Side-chain swaps in a nanobody against a Rotaria LAGLIDADG homing endonuclease

A methionine set among aromatic and acidic side chains marks the largely helical site addressed here. It belongs to a LAGLIDADG homing endonuclease from Rotaria, and the sequence used may represent a single domain of that protein.

Target sequence: MTAYIGIAIFEEKLTNDQRQYLREYYKMNKNPGQKQIYQIVKQWNINDFDFFMDLIEWFFDQNLEDIEREGRRLIACRIGA

Starting nanobody (VHH): ELQLVESGGGLVQAGGSLTVSCAASGFAVSDAAMGWSRQAPGKERELVAAIFSDGFPVYADTVKGRFTISRDNAKNTLYLQMNSLKPEDTAMYYCAARREGTAEDKVPSPNYWGQGTQVTVSG

Numbering runs sequentially along each chain and follows no antibody scheme. All structures are computed, and all binding effects are predicted from them rather than measured.

In the starting complex, that methionine, target M53, touches binder A33, F52 and R98, which come from CDR1, CDR2 and CDR3 respectively. Target Y38, F49, F52 and I56 extend the nonpolar surface, while target D50, D54 and E57 supply negative charge and K35 and K42 positive charge. Each mutant is built on the current lead, the best design up to that point, and compared with it.

Under A33L, the predicted affinity of the binder moves downward. The CDR1 alanine rests its methyl group against target M53, whereas the leucine mutant yields no reliable model of the complex. The space beside the methionine is probably too shallow for a larger, branched side chain. The starting design remains the current lead.

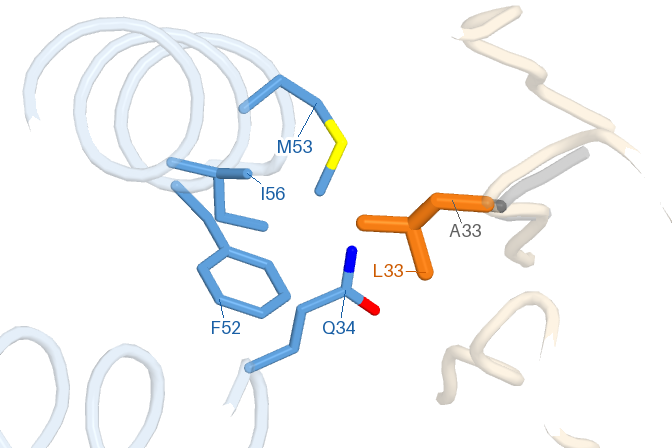
The A33L swap, with the old side chain in gray, the new one in orange and target Q34, F52, M53 and I56 in blue. Dashes in these pictures mark polar contacts in a single prediction; only those that persist from model to model count as bonds in the text.

The F56T swap is predicted to stabilize binding. In CDR2, threonine lies against target K35 as phenylalanine does, and binder V58 now reaches that lysine too. The aromatic ring thus seems unnecessary for contact with K35, and a smaller residue may let the loop settle more closely around it. This mutant becomes the current lead.

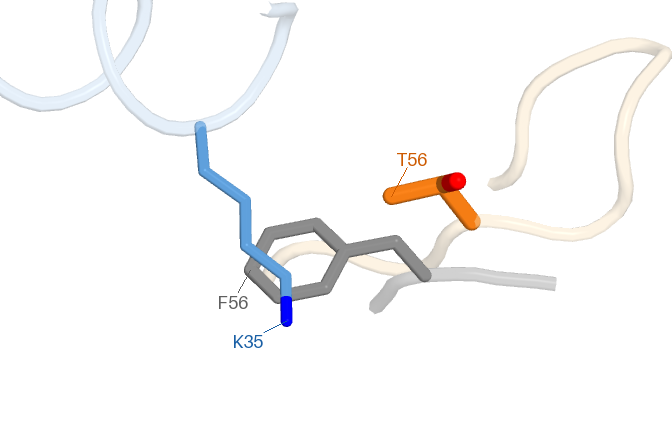
The F56T swap beside target K35.

The expected effect of A96R on affinity is strongly detrimental. Binder A96, at the base of CDR3, sits against target F49, and with arginine there the binder cannot be placed with confidence. A long, charged side chain plausibly has neither room nor enough access to water beside that ring. Alanine stays.

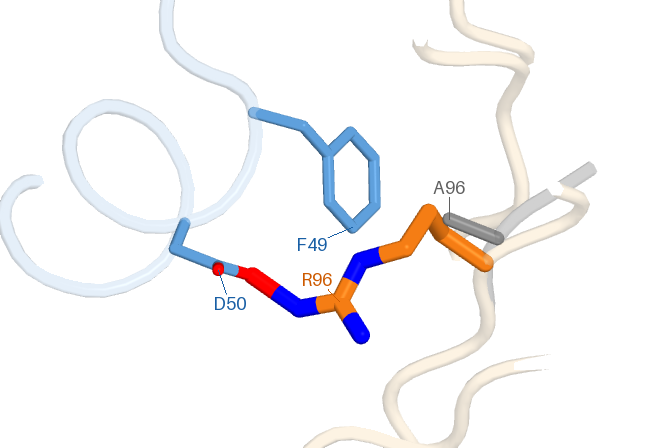
Binder position 96 under A96R, with target F49 and D50.

With V58Y, the nanobody is likely a far poorer binder than the current lead. The CDR2 valine nestles among target K35, Y38 and F52, but the tyrosine mutant has no dependable bound arrangement. Although aromatic neighbours can favor an added ring, this recess appears too small for one, and the swap is dropped.

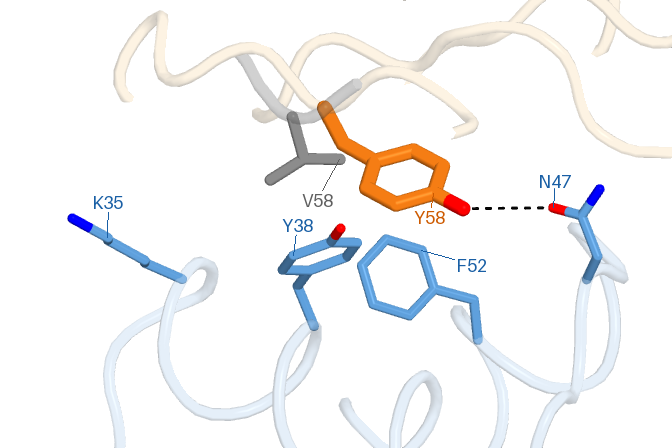
The V58Y swap among target K35, Y38, N47 and F52.

Under N111D, computed affinity falls steeply. Binder N111 in CDR3 touches target D50 and forms a hydrogen bond with it, and the mutant gives no trustworthy complex. Aspartate has nearly the same shape as asparagine, so the likely cause is chemical: it removes a hydrogen-bond donor and sets a negative charge against another. Asparagine is retained.

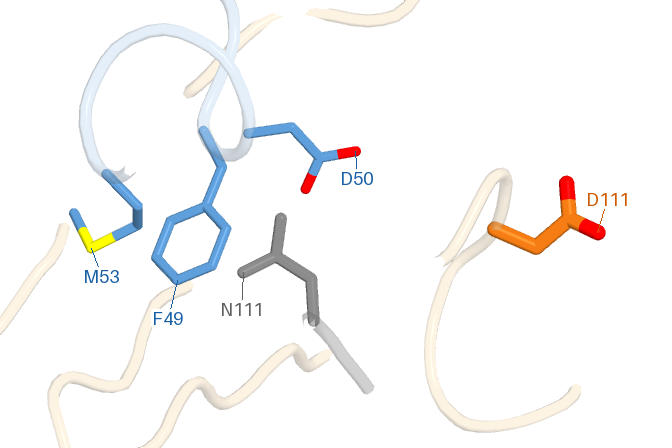
The N111D mutant laid onto the earlier design's pose, with target F49, D50 and M53.

The R98Y swap is predicted to be strongly destabilizing for binding. In CDR3, arginine lies along target M53 and forms salt bridges with target D54 and E57, matching both the nonpolar and the acidic character of this helix. Tyrosine cannot supply the positive charge, which may explain why no convincing complex emerges. The current lead is unchanged.

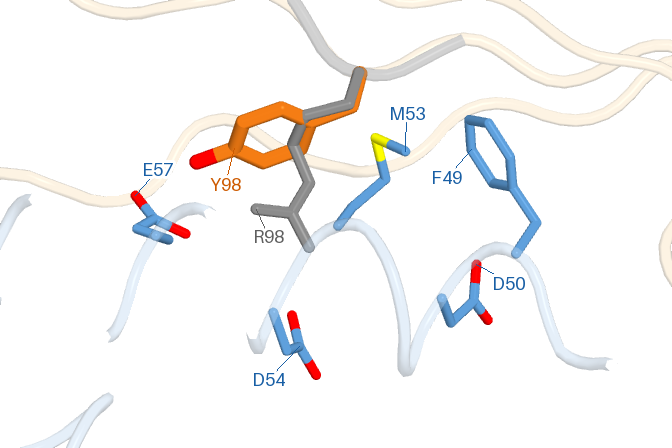
The R98Y mutant superimposed on the earlier design's pose, with target F49, D50, M53, D54 and E57.

The modelled effect of V58L on affinity is detrimental. Leucine keeps the valine's contacts with target Y38 and F52 but loses K35. Binder T56 also parts from K35, and the backbone of binder A60 loses its hydrogen bond to target Y38. Even one added carbon seems enough to displace the neighbouring residues, so valine is kept.

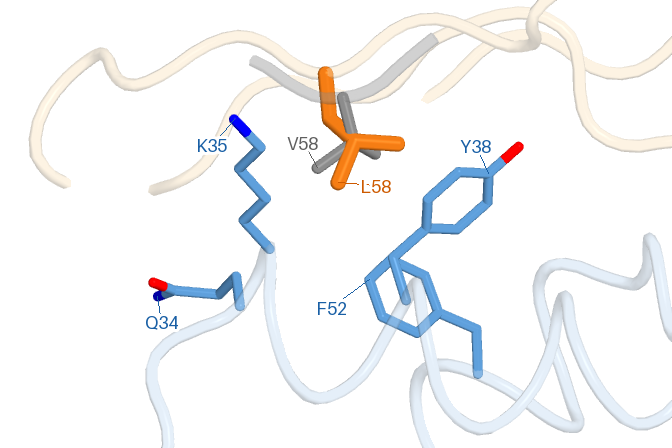
The V58L swap with target Q34, K35, Y38 and F52.

V58F is expected to make a much poorer binder than the current lead. The valine's fit against target K35, Y38 and F52 gives way to an uncertain placement of the whole binder. Phenylalanine fares like tyrosine despite lacking the hydroxyl, and leucine is less damaging than either, which points to bulk as the problem. The swap is not carried forward.

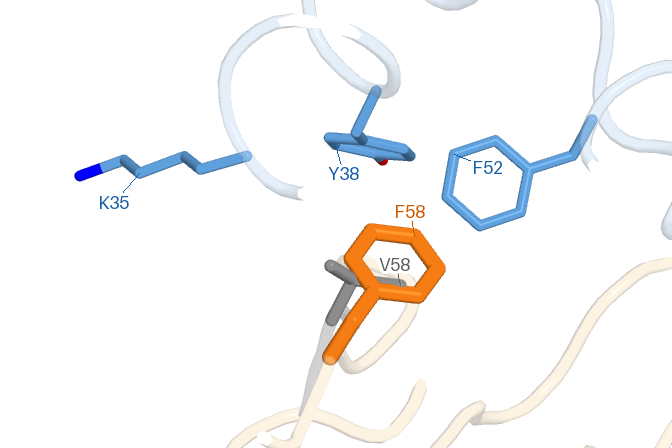
Binder position 58 under V58F, with target K35, Y38 and F52.

Under P57T, predicted affinity moves upward. Proline and threonine at this CDR2 position both only graze target K35, so the contacts do not explain the gain. Release of the proline's backbone constraint is one possibility. The mutant becomes the current lead, which now carries F56T/P57T.

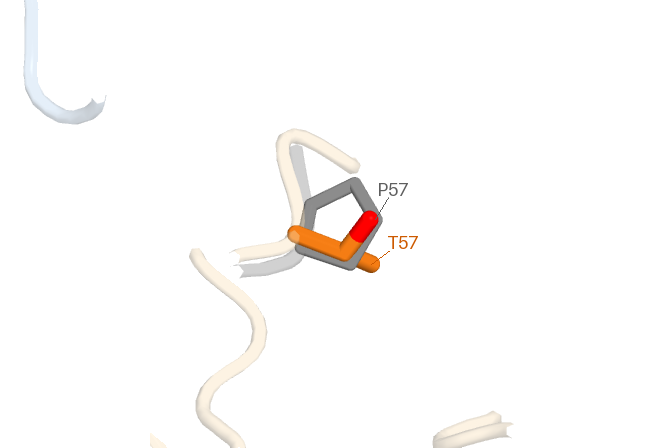
The P57T swap, with no target residue close enough to be drawn.

For F52Y, the computed verdict is a large loss of binding stability. Binder F52 in CDR2 fits against target Q34, F52, M53 and I56, and the tyrosine version cannot be positioned reliably. The only addition is a hydroxyl, which presumably either crowds this mostly nonpolar pocket or is buried without a suitable partner. Phenylalanine stays.

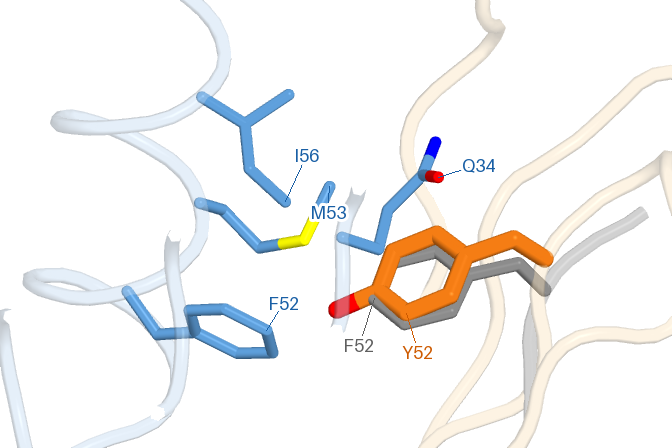
The binder's F52Y swap among target Q34, F52, M53 and I56.

The predicted effect of R98W on affinity is severely detrimental. No credible interface replaces the one in which arginine engages target M53, D54 and E57. Tryptophan could in principle cover a methionine, but like tyrosine it is rigid and uncharged. Both results suggest a need for the charge or slender reach of arginine, which is retained.

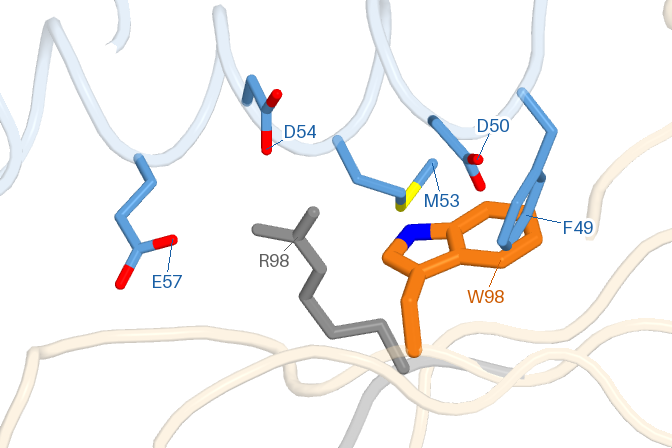
The R98W mutant laid onto the earlier design's pose, with target F49, D50, M53, D54 and E57.

With G101R, the nanobody is likely a better binder than the current lead. The CDR3 glycine has no consistent contact with the target, whereas arginine forms salt bridges with target E57 and D61 and leans on target F60. Binder N111 loses its packing against target D50 but keeps the hydrogen bond. The gain probably comes from engaging a further stretch of the acidic helix, and the current lead becomes F56T/P57T/G101R.

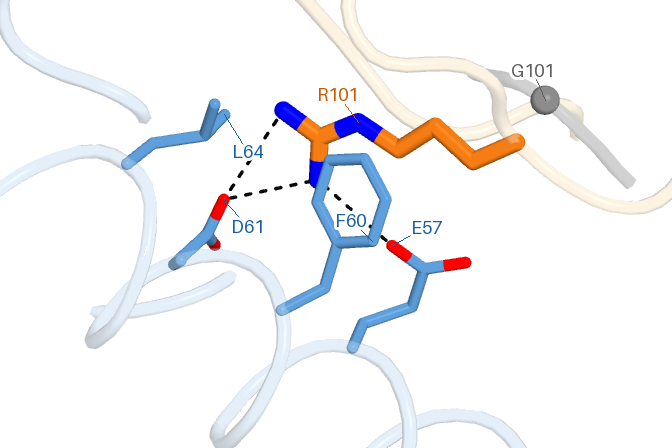
The G101R swap with target E57, F60, D61 and L64.

Under N111S, predicted affinity hardly moves. Serine preserves the hydrogen bond to target D50. Elsewhere, binder R98 gains a salt bridge with D50 but loses its hydrogen bond to the backbone of target M53, binder R101 gains packing against target E57, and binder P108 trades E57 for target G6. Taken with N111D, this suggests that position 111 needs a neutral hydrogen-bonding partner for D50. The current lead keeps asparagine.

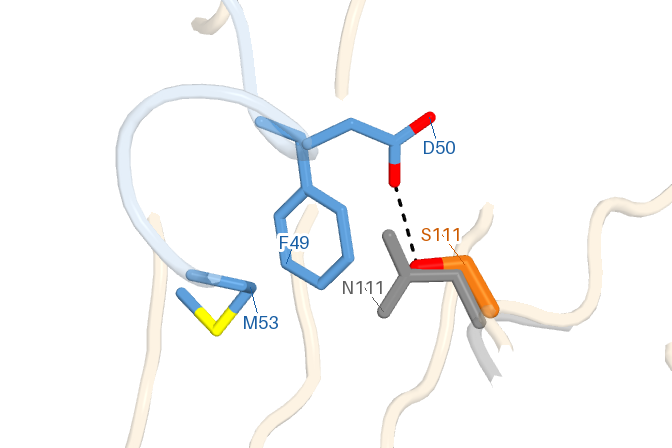
The N111S swap beside target F49, D50 and M53.

The V107D swap is computed to be neutral for binding. Neither valine nor aspartate at this CDR3 position holds a lasting contact with the target. An added negative charge appears tolerable here, unlike at position 111, probably because it is not pressed against an acidic residue. The swap is not adopted.

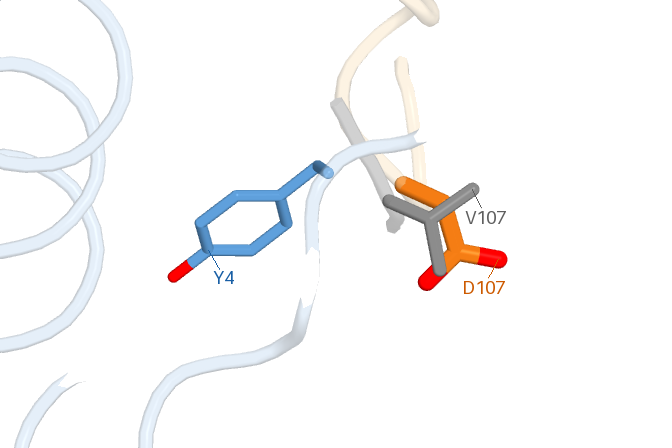
Binder position 107 under V107D, with target Y4.

No clear effect on affinity is expected from P108R. The CDR3 proline touches target Y4 and E57. Arginine gives up Y4, keeps E57, meets target G6 through packing and a hydrogen bond to its backbone, and forms salt bridges with target D54 and D61. Binder N111 regains packing against target D50, while binder R98 loses its hydrogen bond to the target M53 backbone. The losses, together with the cost of ordering a flexible side chain, may cancel the gains. Proline stays.

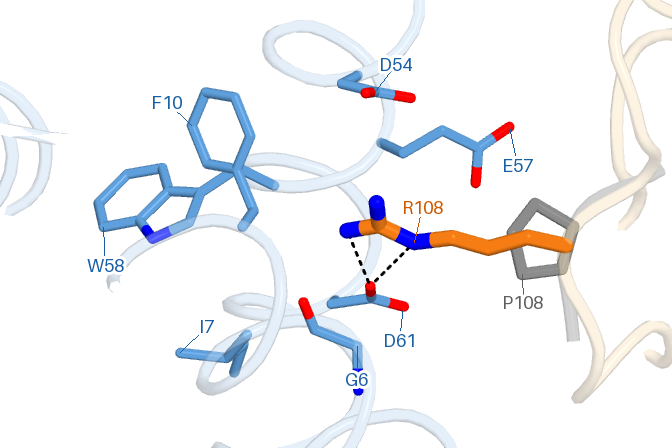
The P108R swap with target G6, I7, F10, D54, E57, W58 and D61.

With A103L, the binder is likely on par with the current lead. The CDR3 alanine only brushes target F60 and L64, and leucine makes fuller contact with F60. That contact may be too peripheral to contribute much, and alanine is kept.

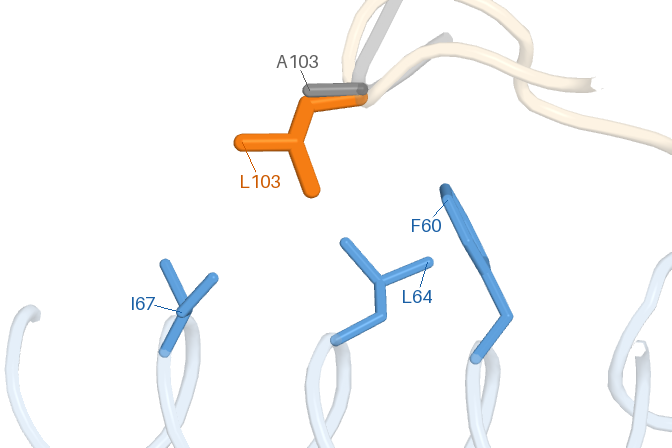
The A103L swap near target F60, L64 and I67.

Under V107A, modelled affinity stays about level. Alanine settles against target Y4, where valine has no persistent contact. Since valine, aspartate and alanine all fare similarly, this side chain seems to matter little to the interface. The current lead is unchanged.

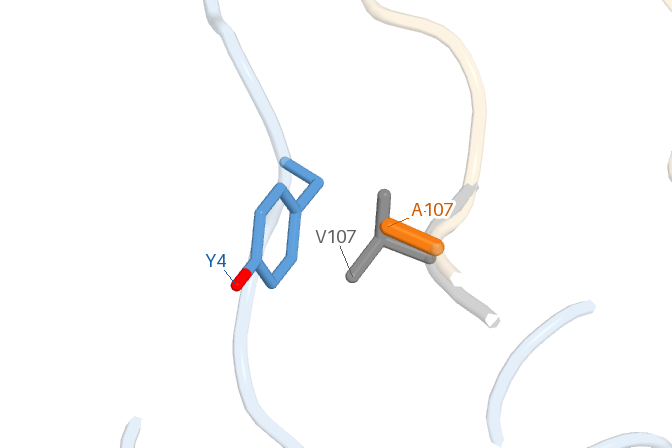
The V107A swap beside target Y4.

For P108Q, the predicted verdict is neutral for binding. Glutamine keeps the proline's contact with target E57, loses Y4 and forms a hydrogen bond with target D61. Binder R101 and N111 gain packing against target E57 and D50 respectively, but binder R98 again loses its hydrogen bond to the target M53 backbone. As with arginine here, the contacts appear to be exchanged without net benefit, and the swap is not kept.

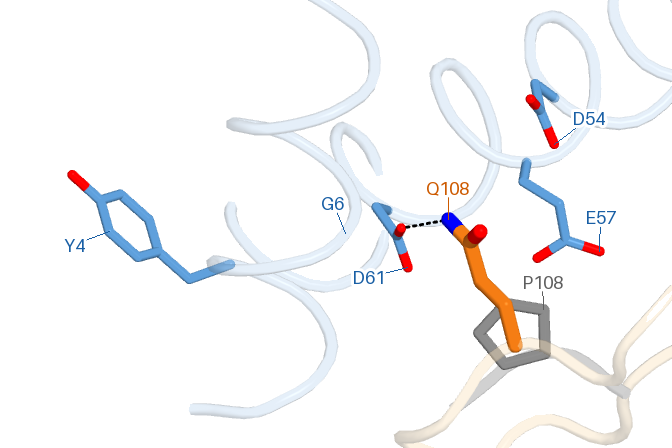
The P108Q swap with target Y4, G6, D54, E57 and D61.

The best design overall is F56T/P57T/G101R. It is predicted to bind far better than the starting nanobody, and its interface is modelled with confidence.

Final sequence: ELQLVESGGGLVQAGGSLTVSCAASGFAVSDAAMGWSRQAPGKERELVAAIFSDGTTVYADTVKGRFTISRDNAKNTLYLQMNSLKPEDTAMYYCAARRERTAEDKVPSPNYWGQGTQVTVSG

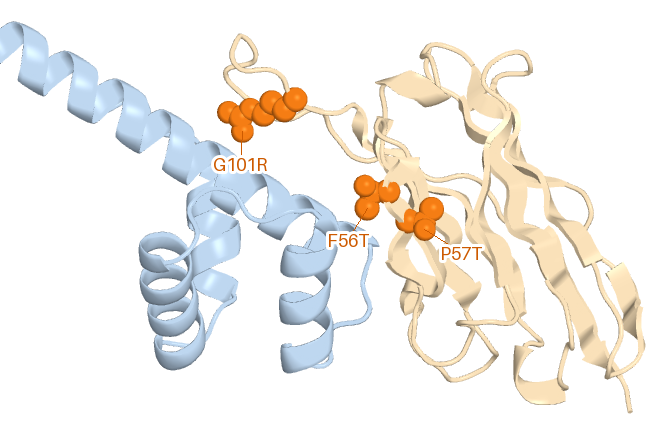
The whole final complex, with the target in pale blue, the binder in pale orange and the side chains that differ from the start as orange spheres.

Against the nonpolar centre of this site, the predictions favor closely sized side chains: binder A33 on target M53, binder A96 on target F49, binder V58 among target K35, Y38 and F52, and binder F52 in the pocket that includes target M53 and I56. The framework adds contacts that no mutant tests. These include binder L47 against target N47, F49 and their neighbours, binder W113 on target F49 and D50, and a salt bridge from binder D61 to target K42.

Along the acidic helix, the predictions favor arginine at binder positions 98 and 101, together pairing with target D54, E57 and D61, and a neutral hydrogen-bonding residue, asparagine or serine, at binder position 111. Near target K35, they prefer threonine to phenylalanine at binder position 56 and to proline at 57. Binder positions 103, 107 and 108 accept the swaps tried without clear gain, even when new contacts form. The changes to avoid, on these predictions, are added bulk at binder positions 33 and 58, a large charged residue at 96, a ring hydroxyl at 52, an aromatic residue at 98 and a negative charge at 111, facing target D50.